Substitutions in a minibinder designed against a Microbacterium DUF1643 protein

The target was a DUF1643 domain-containing protein from an unclassified Microbacterium.

Target sequence: MPGLTKRGKYTRRLLAILANPSLDQYSRTARRVQAAGTLLGFPDITIANLFAEPSKSSRDIRLLGCDRHGWLKARDLISRELRSADAVLLGFGTIPVSGLAKAHLDDQKAWLRRQLELASHAYVWQVGNARHPSRWHQYLSDRHGRTSGGTFEERLVEQLRQVPISDALSA

Starting binder sequence: PPNFYDLVKDKEDKRFLVKLFKEYPELPYKALDGIEGLKAIAQKLRNKGGKNKEAFERLEKIIKKAE

The two are predicted to dock like this:
Amino acid sequence: MPGLTKRGKYTRRLLAILANPSLDQYSRTARRVQAAGTLLGFPDITIANLFAEPSKSSRDIRLLGCDRHGWLKARDLISRELRSADAVLLGFGTIPVSGLAKAHLDDQKAWLRRQLELASHAYVWQVGNARHPSRWHQYLSDRHGRTSGGTFEERLVEQLRQVPISDALSA
Amino acid sequence: PPNFYDLVKDKEDKRFLVKLFKEYPELPYKALDGIEGLKAIAQKLRNKGGKNKEAFERLEKIIKKAE
Repeated sequence: MPGLTKRGKYTRRLLAILANPSLDQYSRTARRVQAAGTLLGFPDITIANLFAEPSKSSRDIRLLGCDRHGWLKARDLISRELRSADAVLLGFGTIPVSGLAKAHLDDQKAWLRRQLELASHAYVWQVGNARHPSRWHQYLSDRHGRTSGGTFEERLVEQLRQVPISDALSA
Repeated sequence: PPNFYDLVKDKEDKRFLVKLFKEYPELPYKALDGIEGLKAIAQKLRNKGGKNKEAFERLEKIIKKAE
């Protein structure tokens, strides 16, 4: 019986990589990532972000993302958590940056792809094209005239996809 | 590679799996092995007995459809 281990050494881990910390939507985002993790068999979730803001700043990634510090600071947590992750979910969505911040975002995605390769994660999970969990409810209800009924979780399992990292992070 | 819910075409069967895995969150990692994983889960439900007998029987029908 797998339940013999309870939550120790045999608990499988999901690392979800999102865009940037959510100051007021954390619990909703975390609940949705938890639902995905549980239903996929990775009930021990951790959320990391491509961009880590300084603790004293809550400004838009468009402005803060021009400075390298937030991107570089995020790398330590991602690297550490990748070593123990059994699966990775991408949910950073479309990050609305241009110019210098866009260049840093592109560098961050290229760095992430290399880290996934080094940690032997050939595949990642996603909903849509790395759609952010805050947008999963809308995506699930709008796709293919897709109000066929069912709970959020029942709709979610139909849209969780495993894709090669080359497809998820090619651009 | 597909998620293991793709092995199960019928919506009511998928809903059953979602309910089962919410009740027993320690089981879905076995389903990562596909059909053989689902068979292992069915065996565990059979061995637990009691209320799990109906879940075992339902899962066996799902497995047969997916093979």

All structures and binding outcomes described here were predicted by computation, and none was measured experimentally.

The first mutant, with leucine in place of Pro28 in helix 3 of the binder, was a far poorer predicted binder than its parent, the starting design. Pro28 had rested against target Gly41, whereas the mutant could not be placed reliably on the target. A glycine lets a partner approach the backbone closely, which may have suited the compact proline ring better than a projecting leucine.

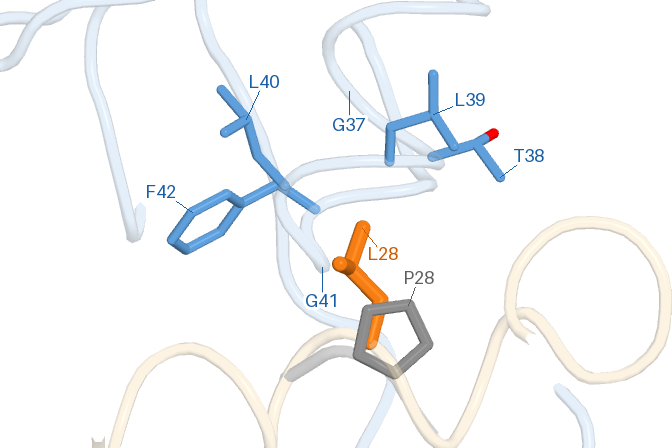
Leucine in place of Pro28, overlaid on the parent's pose near target Gly37 to Phe42, with the old side chain gray, the new one orange and target residues blue. Throughout, dashed lines are the polar contacts of just the one model drawn; the text follows the consensus of the predictions, so the two can differ.

Lysine in place of Tyr5, together with arginine in place of Leu32, sent computed binding sharply down. Tyr5 in helix 1 had contacted target Leu39 and Val157 and hydrogen-bonded to the Leu39 backbone, while Leu32 in helix 3 lay against target Phe42. No dependable complex was predicted. Both substitutions brought charge to nonpolar contacts, and either could have been responsible.

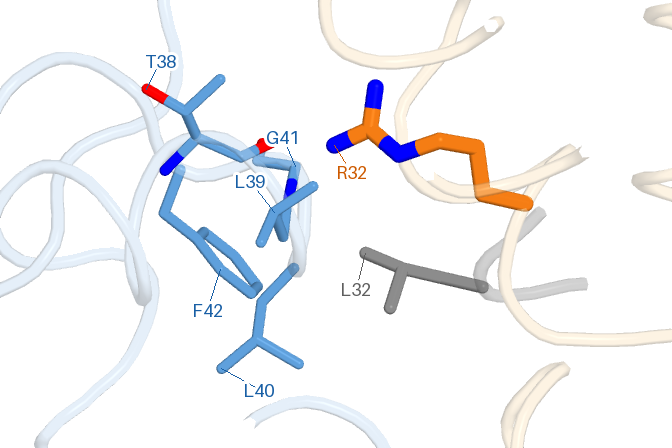
Arginine in place of Leu32, overlaid on the parent's pose near target Thr38 to Phe42.

On its own, lysine in place of Tyr5 also gave a far poorer predicted binder, again without a reliable binding mode. This substitution was thus sufficient for a large loss, probably because a flexible, charged chain could not cover target Leu39 and Val157 as the aromatic ring had.

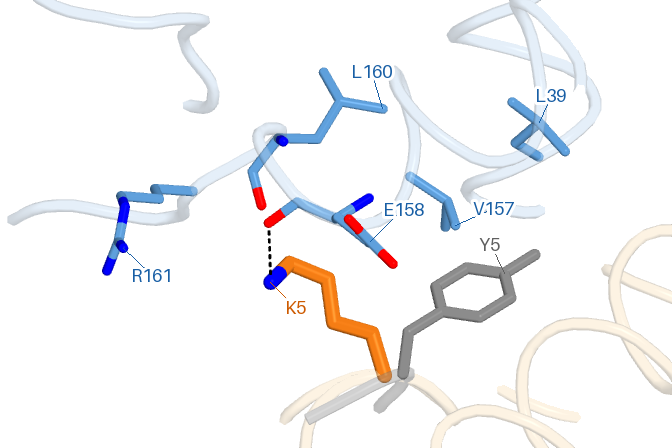
Lysine in place of Tyr5, with target Leu39, Val157 and Glu158.

With methionine in place of Lys22 and alanine in place of Pro28, computed binding went down. In helix 2, Met22 settled against target Leu39 and Glu153, which the lysine had only grazed. Ala28, however, made just marginal contact with target Thr38 and Gly41, suggesting that losing the proline outweighed anything the methionine added.

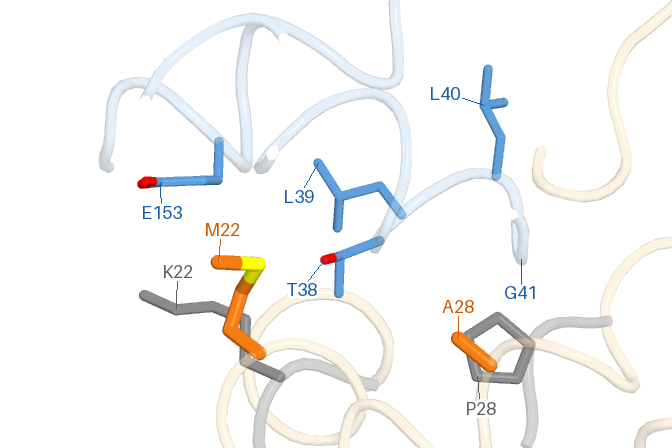
Methionine in place of Lys22 and alanine in place of Pro28, with target Thr38 to Gly41 and Glu153.

A mutant with glutamate in place of Lys11 and phenylalanine in place of Leu32 was a much poorer predicted binder. Lys11 in helix 2 had only brushed target Ser148, and Leu32 had met target Phe42. With no trustworthy model of the new complex, the charge reversal could not be told apart from the added bulk as a cause.

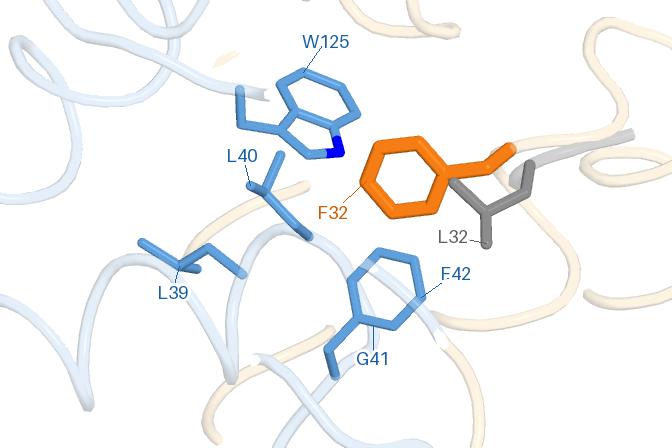
Phenylalanine in place of Leu32, overlaid on the parent's pose near target Leu40, Phe42 and Trp125.

Leucine in place of Arg15 and valine in place of Lys30 lowered computed binding greatly and left the binder's placement uncertain. Arg15 in helix 2 had formed a salt bridge with target Glu154, whereas Lys30 in helix 3 had no persistent target contact. Loss of the charge pair was the likelier cause, although valine is also a weak helix former.

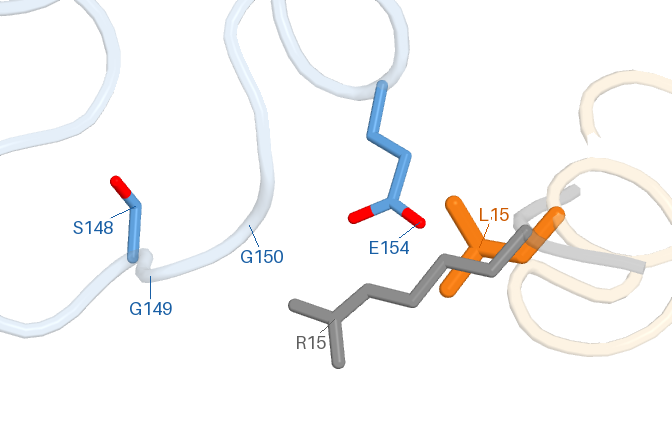
Leucine in place of Arg15, with target Ser148 to Gly150 and Glu154.

With serine in place of Phe4 and glutamine in place of Lys44, computed binding fell steeply. Phe4 in helix 1 had lightly touched target Leu39 and Leu40, and Lys44 in helix 4 had lain against target Met1. Neither replacement kept a lasting contact. The binder shifted, losing the hydrogen bond from Asn3 to the target Val157 backbone and the contacts of Pro28 and Leu32 with target Gly41 and Phe42, respectively.

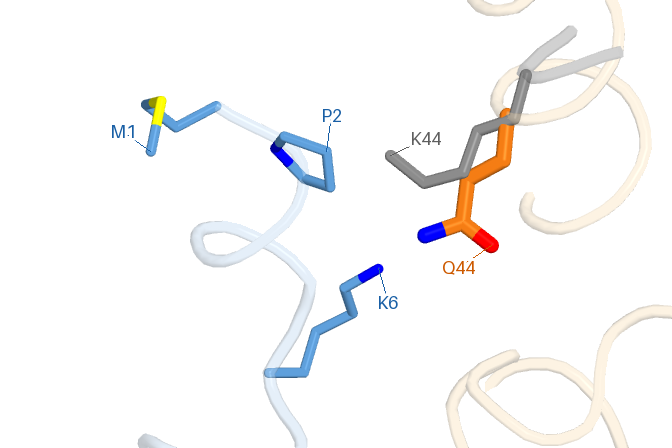
Glutamine in place of Lys44, with target Met1, Pro2 and Lys6.

Alanine in place of Pro28, alone, made a poorer predicted binder. Ala28 only skimmed target Thr38 to Gly41, and binder Asn3 lost its contact with target Trp125. Both a smaller and a larger residue had now fared worse than proline, suggesting that its shape or rigidity mattered here.

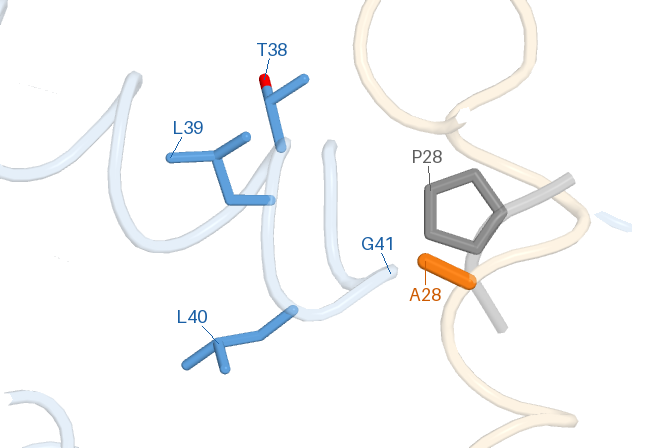
Alanine in place of Pro28, with target Thr38 to Gly41.

Combining arginine in place of Tyr5 with serine in place of Val18 caused a large drop in computed binding. Val18 in helix 2 had nestled among target Leu39, Glu154 and Val157, sharing the two nonpolar partners with Tyr5. The mutant had no well-defined binding mode, consistent with that patch needing hydrophobic cover.

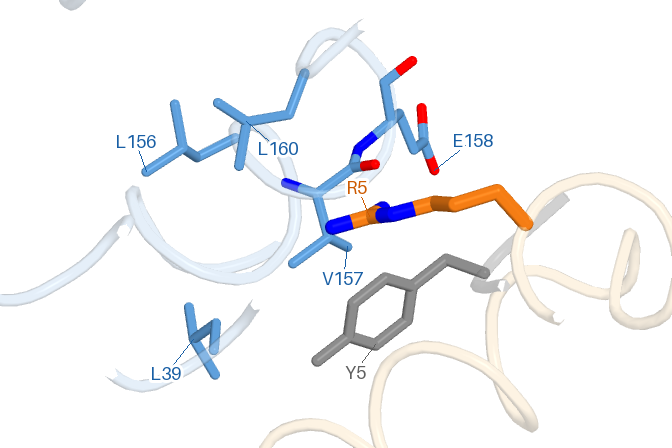
Arginine in place of Tyr5, overlaid on the parent's pose near target Leu39, Val157 and Leu160.

Phenylalanine in place of Leu32, with tyrosine in place of Lys44, yielded a poorer predicted binder. Phe32 contacted target Leu40 and Trp125 rather than Phe42, and Tyr44 did not retain the lysine's contact with target Met1. The new hydrophobic contacts apparently did not make up for those given away.

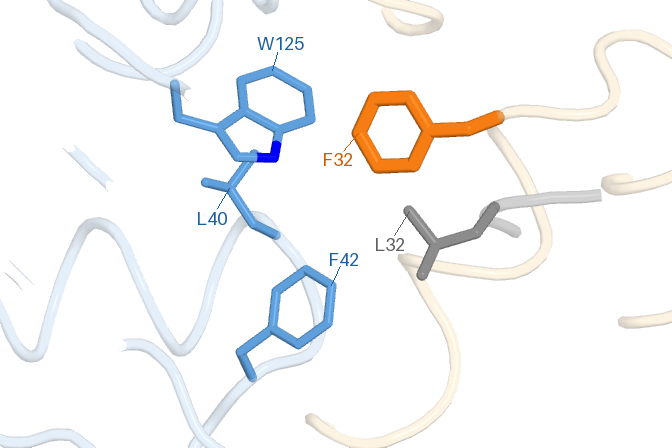
Phenylalanine in place of Leu32, with target Leu40, Phe42 and Trp125.

Phenylalanine in place of Asn3 and alanine in place of Pro28 took computed binding far down. Asn3 in helix 1 had touched target Trp125 and hydrogen-bonded to the backbone of target Val157 and Leu160. Phe3 lay against target Leu40, Trp125 and Val157 without those bonds, and Ala28 again made only slight contact. The binder moved, separating Pro1 from target Tyr123 and breaking the bond from Tyr5 to target Leu39. The loss exceeded that from Ala28 alone, implicating the phenylalanine as well.

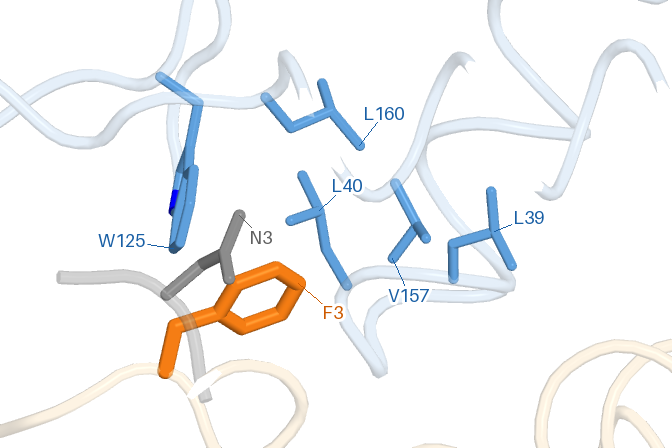
Phenylalanine in place of Asn3, with target Leu40, Trp125, Val157 and Leu160.

The mutant with phenylalanine in place of Tyr29, in helix 3, was a poorer predicted binder. Its ring stayed against target Arg12 but no longer contacted target Gly41. Only a hydroxyl had been removed, so a polar tip appeared useful beside these target loops.

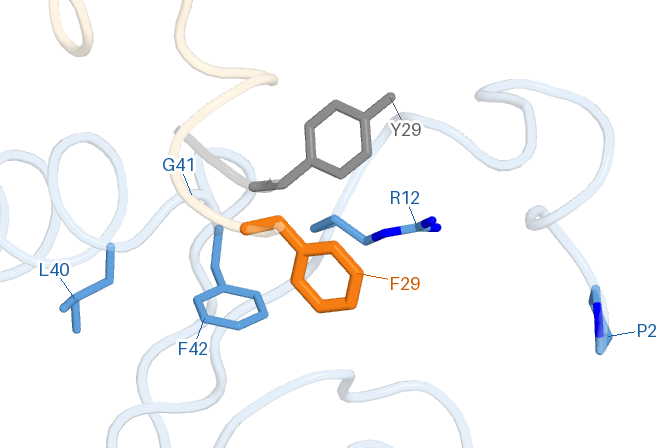
Phenylalanine in place of Tyr29, with target Arg12 and Gly41.

Asparagine in place of Lys14 and tyrosine in place of Glu26 brought computed binding down. Position 14 in helix 2 lost a faint contact with target Glu158, and loop position 26 exchanged target Gly3 for Pro43 as the binder shifted. The contacts did not reveal which change was costly.

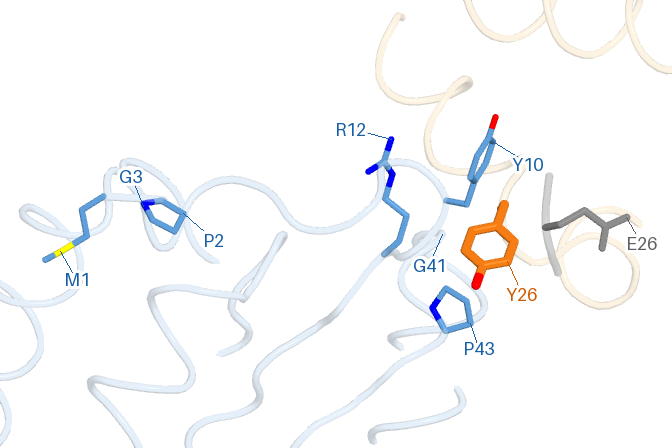
Tyrosine in place of Glu26, with target Gly3 and Pro43.

Tyrosine in place of Phe21 and tryptophan in place of Tyr29 produced a far poorer predicted binder, with no reliable position on the target. Phe21 in helix 2 had just reached target Thr38 and Leu39, and Tyr29 had rested on target Arg12 and Gly41. The larger indole may have crowded those loops, or the new hydroxyl at position 21 may have been poorly accommodated.

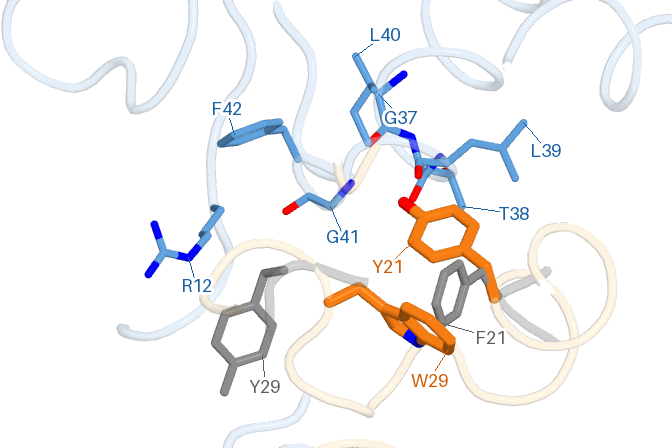
Tryptophan in place of Tyr29 and tyrosine in place of Phe21, overlaid on the parent's pose near target Arg12 and Gly37 to Phe42.

Methionine in place of Lys22 and methionine in place of Leu59 raised computed binding. Met22 again turned glancing contacts with target Leu39 and Glu153 into close ones, while position 59 in helix 5 had no persistent target contact before or after. Binder Phe4 gained contact with target Leu40, and Pro28 drew away from target Gly41. A flexible, uncharged chain beside target Leu39 was a plausible explanation, but an indirect effect of Met59 could not be excluded. This mutant became the parent.

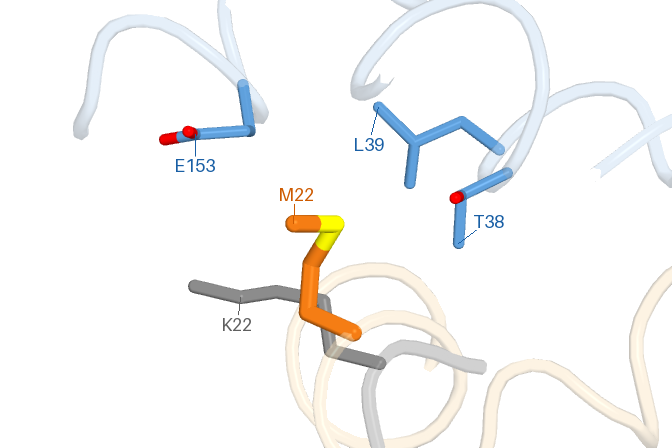
Methionine in place of Lys22, with target Thr38, Leu39 and Glu153.

Leucine in place of Asn3 and glutamine in place of Tyr29 gave a better predicted binder. Leu3 gave up the asparagine's backbone hydrogen bonds but met target Leu40 as well as Trp125. Whereas Tyr29 had lain against target Tyr10, Arg12 and Gly41, Gln29 touched target Thr11, Gly41 and Pro43 and hydrogen-bonded to the Arg12 backbone. The binder shifted, bringing Met22 onto target Ala35 and Thr38 and Leu32 onto target Arg12, while Phe4 left target Leu40 and Asp6 lost a salt bridge with target Arg161. The glutamine amide may have suited the loop backbone, but neither substitution was tested alone. Both were carried forward.

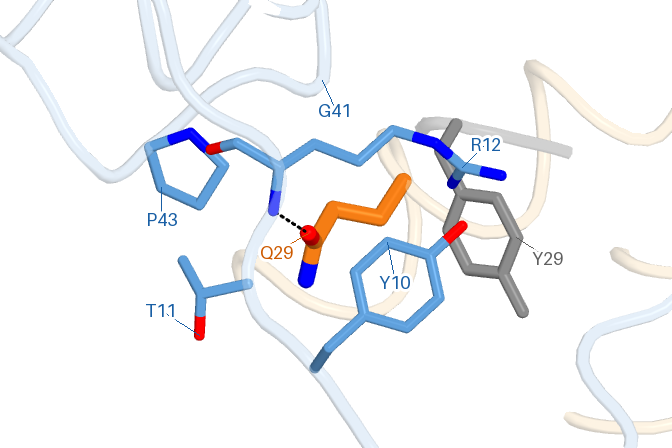
Glutamine in place of Tyr29, with target Tyr10 to Arg12, Gly41 and Pro43.

With arginine in place of Lys14, computed binding went up. In the parent, Lys14 had formed a salt bridge with target Glu158, yet Arg14 made no lasting target contact, and binder Leu32 parted from target Arg12. The contacts therefore did not explain the gain. This mutant became the parent.

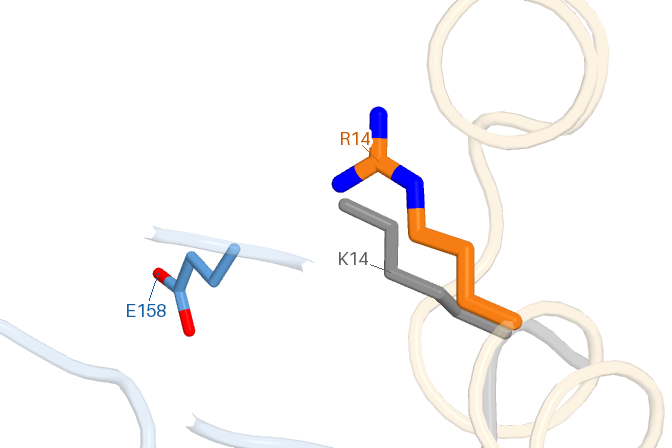
Arginine in place of Lys14, with target Glu158.

Lysine in place of Pro2 and phenylalanine in place of Tyr5 made a much poorer predicted binder. Pro2, in the N-terminal loop, had covered target Leu40 and Val157, and the lysine kept neither contact. Phe5 retained the tyrosine's contacts with target Val157 and Glu158. Binder Leu3 regained target Leu40 and Trp125, but Met22 left target Ala35. Loss of the proline's nonpolar contacts seemed the likelier cause, though the missing hydroxyl may have contributed.

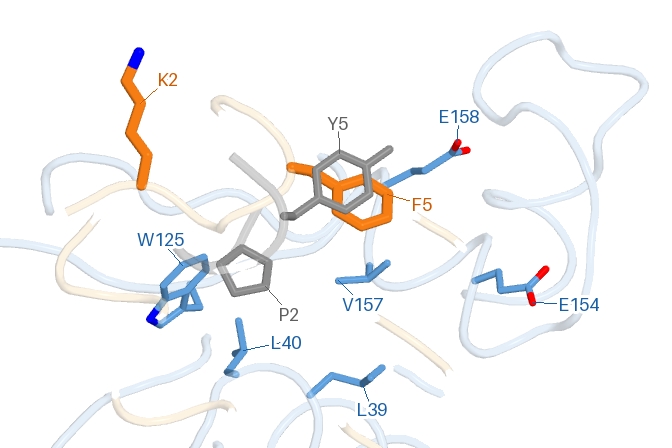
Phenylalanine in place of Tyr5 and lysine in place of Pro2, with target Leu40, Val157 and Glu158.

Serine in place of Met22 and tyrosine in place of Gln29 lowered computed binding sharply. Met22 had spanned target Ala35, Thr38, Leu39 and Glu153, of which the short serine only grazed the last. Tyr29 lay against target Tyr10, Arg12 and Gly41 but lacked the glutamine's hydrogen bonds to the Tyr10 and Arg12 backbone. Either loss could have mattered, and renewed contact between binder Leu32 and target Arg12 did not compensate.

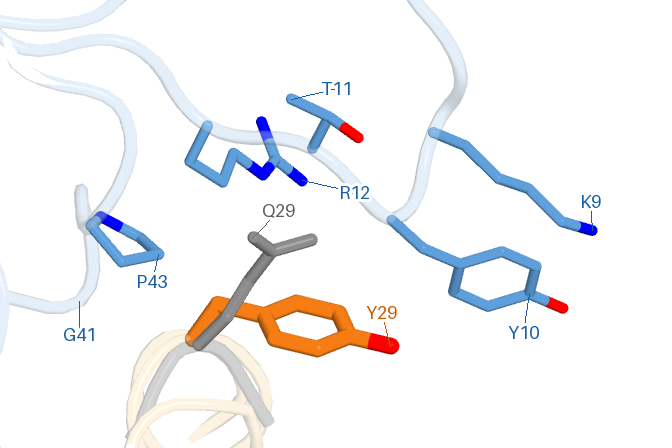
Tyrosine in place of Gln29, with target Tyr10 to Arg12 and Gly41.

The best design overall carried Leu3, Arg14, Met22, Gln29 and Met59. It was a far better predicted binder than the starting design, and its interface was modelled with confidence.

Final binder sequence: PPLFYDLVKDKEDRRFLVKLFMEYPELPQKALDGIEGLKAIAQKLRNKGGKNKEAFERMEKIIKKAE

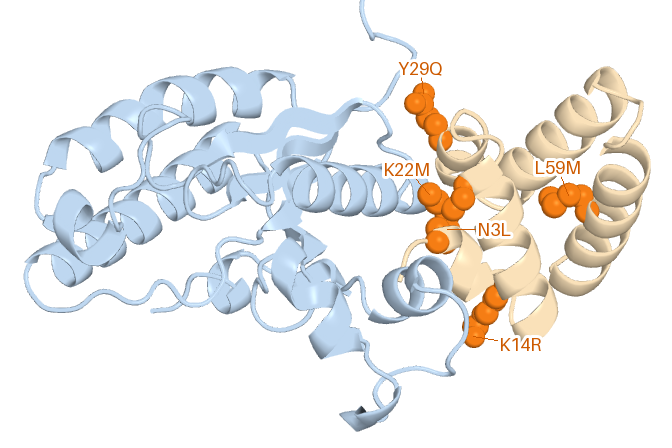
The whole final complex, with the target pale blue, the binder pale orange and the side chains that differ from the start as orange spheres.

Taken together, the predictions favored nonpolar cover for target Leu39, Leu40, Phe42 and Val157, supplied by proline at binder position 2, aromatic rings at 4 and 5, valine at 18, methionine at 22 and leucine at 32, with a compact proline at 28. Around this patch they favored two polar anchors: Arg15, paired with target Glu154 and bonded to the backbone of target Ser148 and Gly149, and Gln29, bonded to the backbone of target Tyr10 and Arg12. Arginine was also preferred to lysine at 14, for no evident reason. Single substitutions argued against lysine at 5, leucine or alanine at 28 and phenylalanine at 29. Less certainly, paired substitutions argued against charge at 2 or 32, phenylalanine at 3 or 32, serine at 4, 18 or 22, tryptophan at 29 and removal of the charge at 15.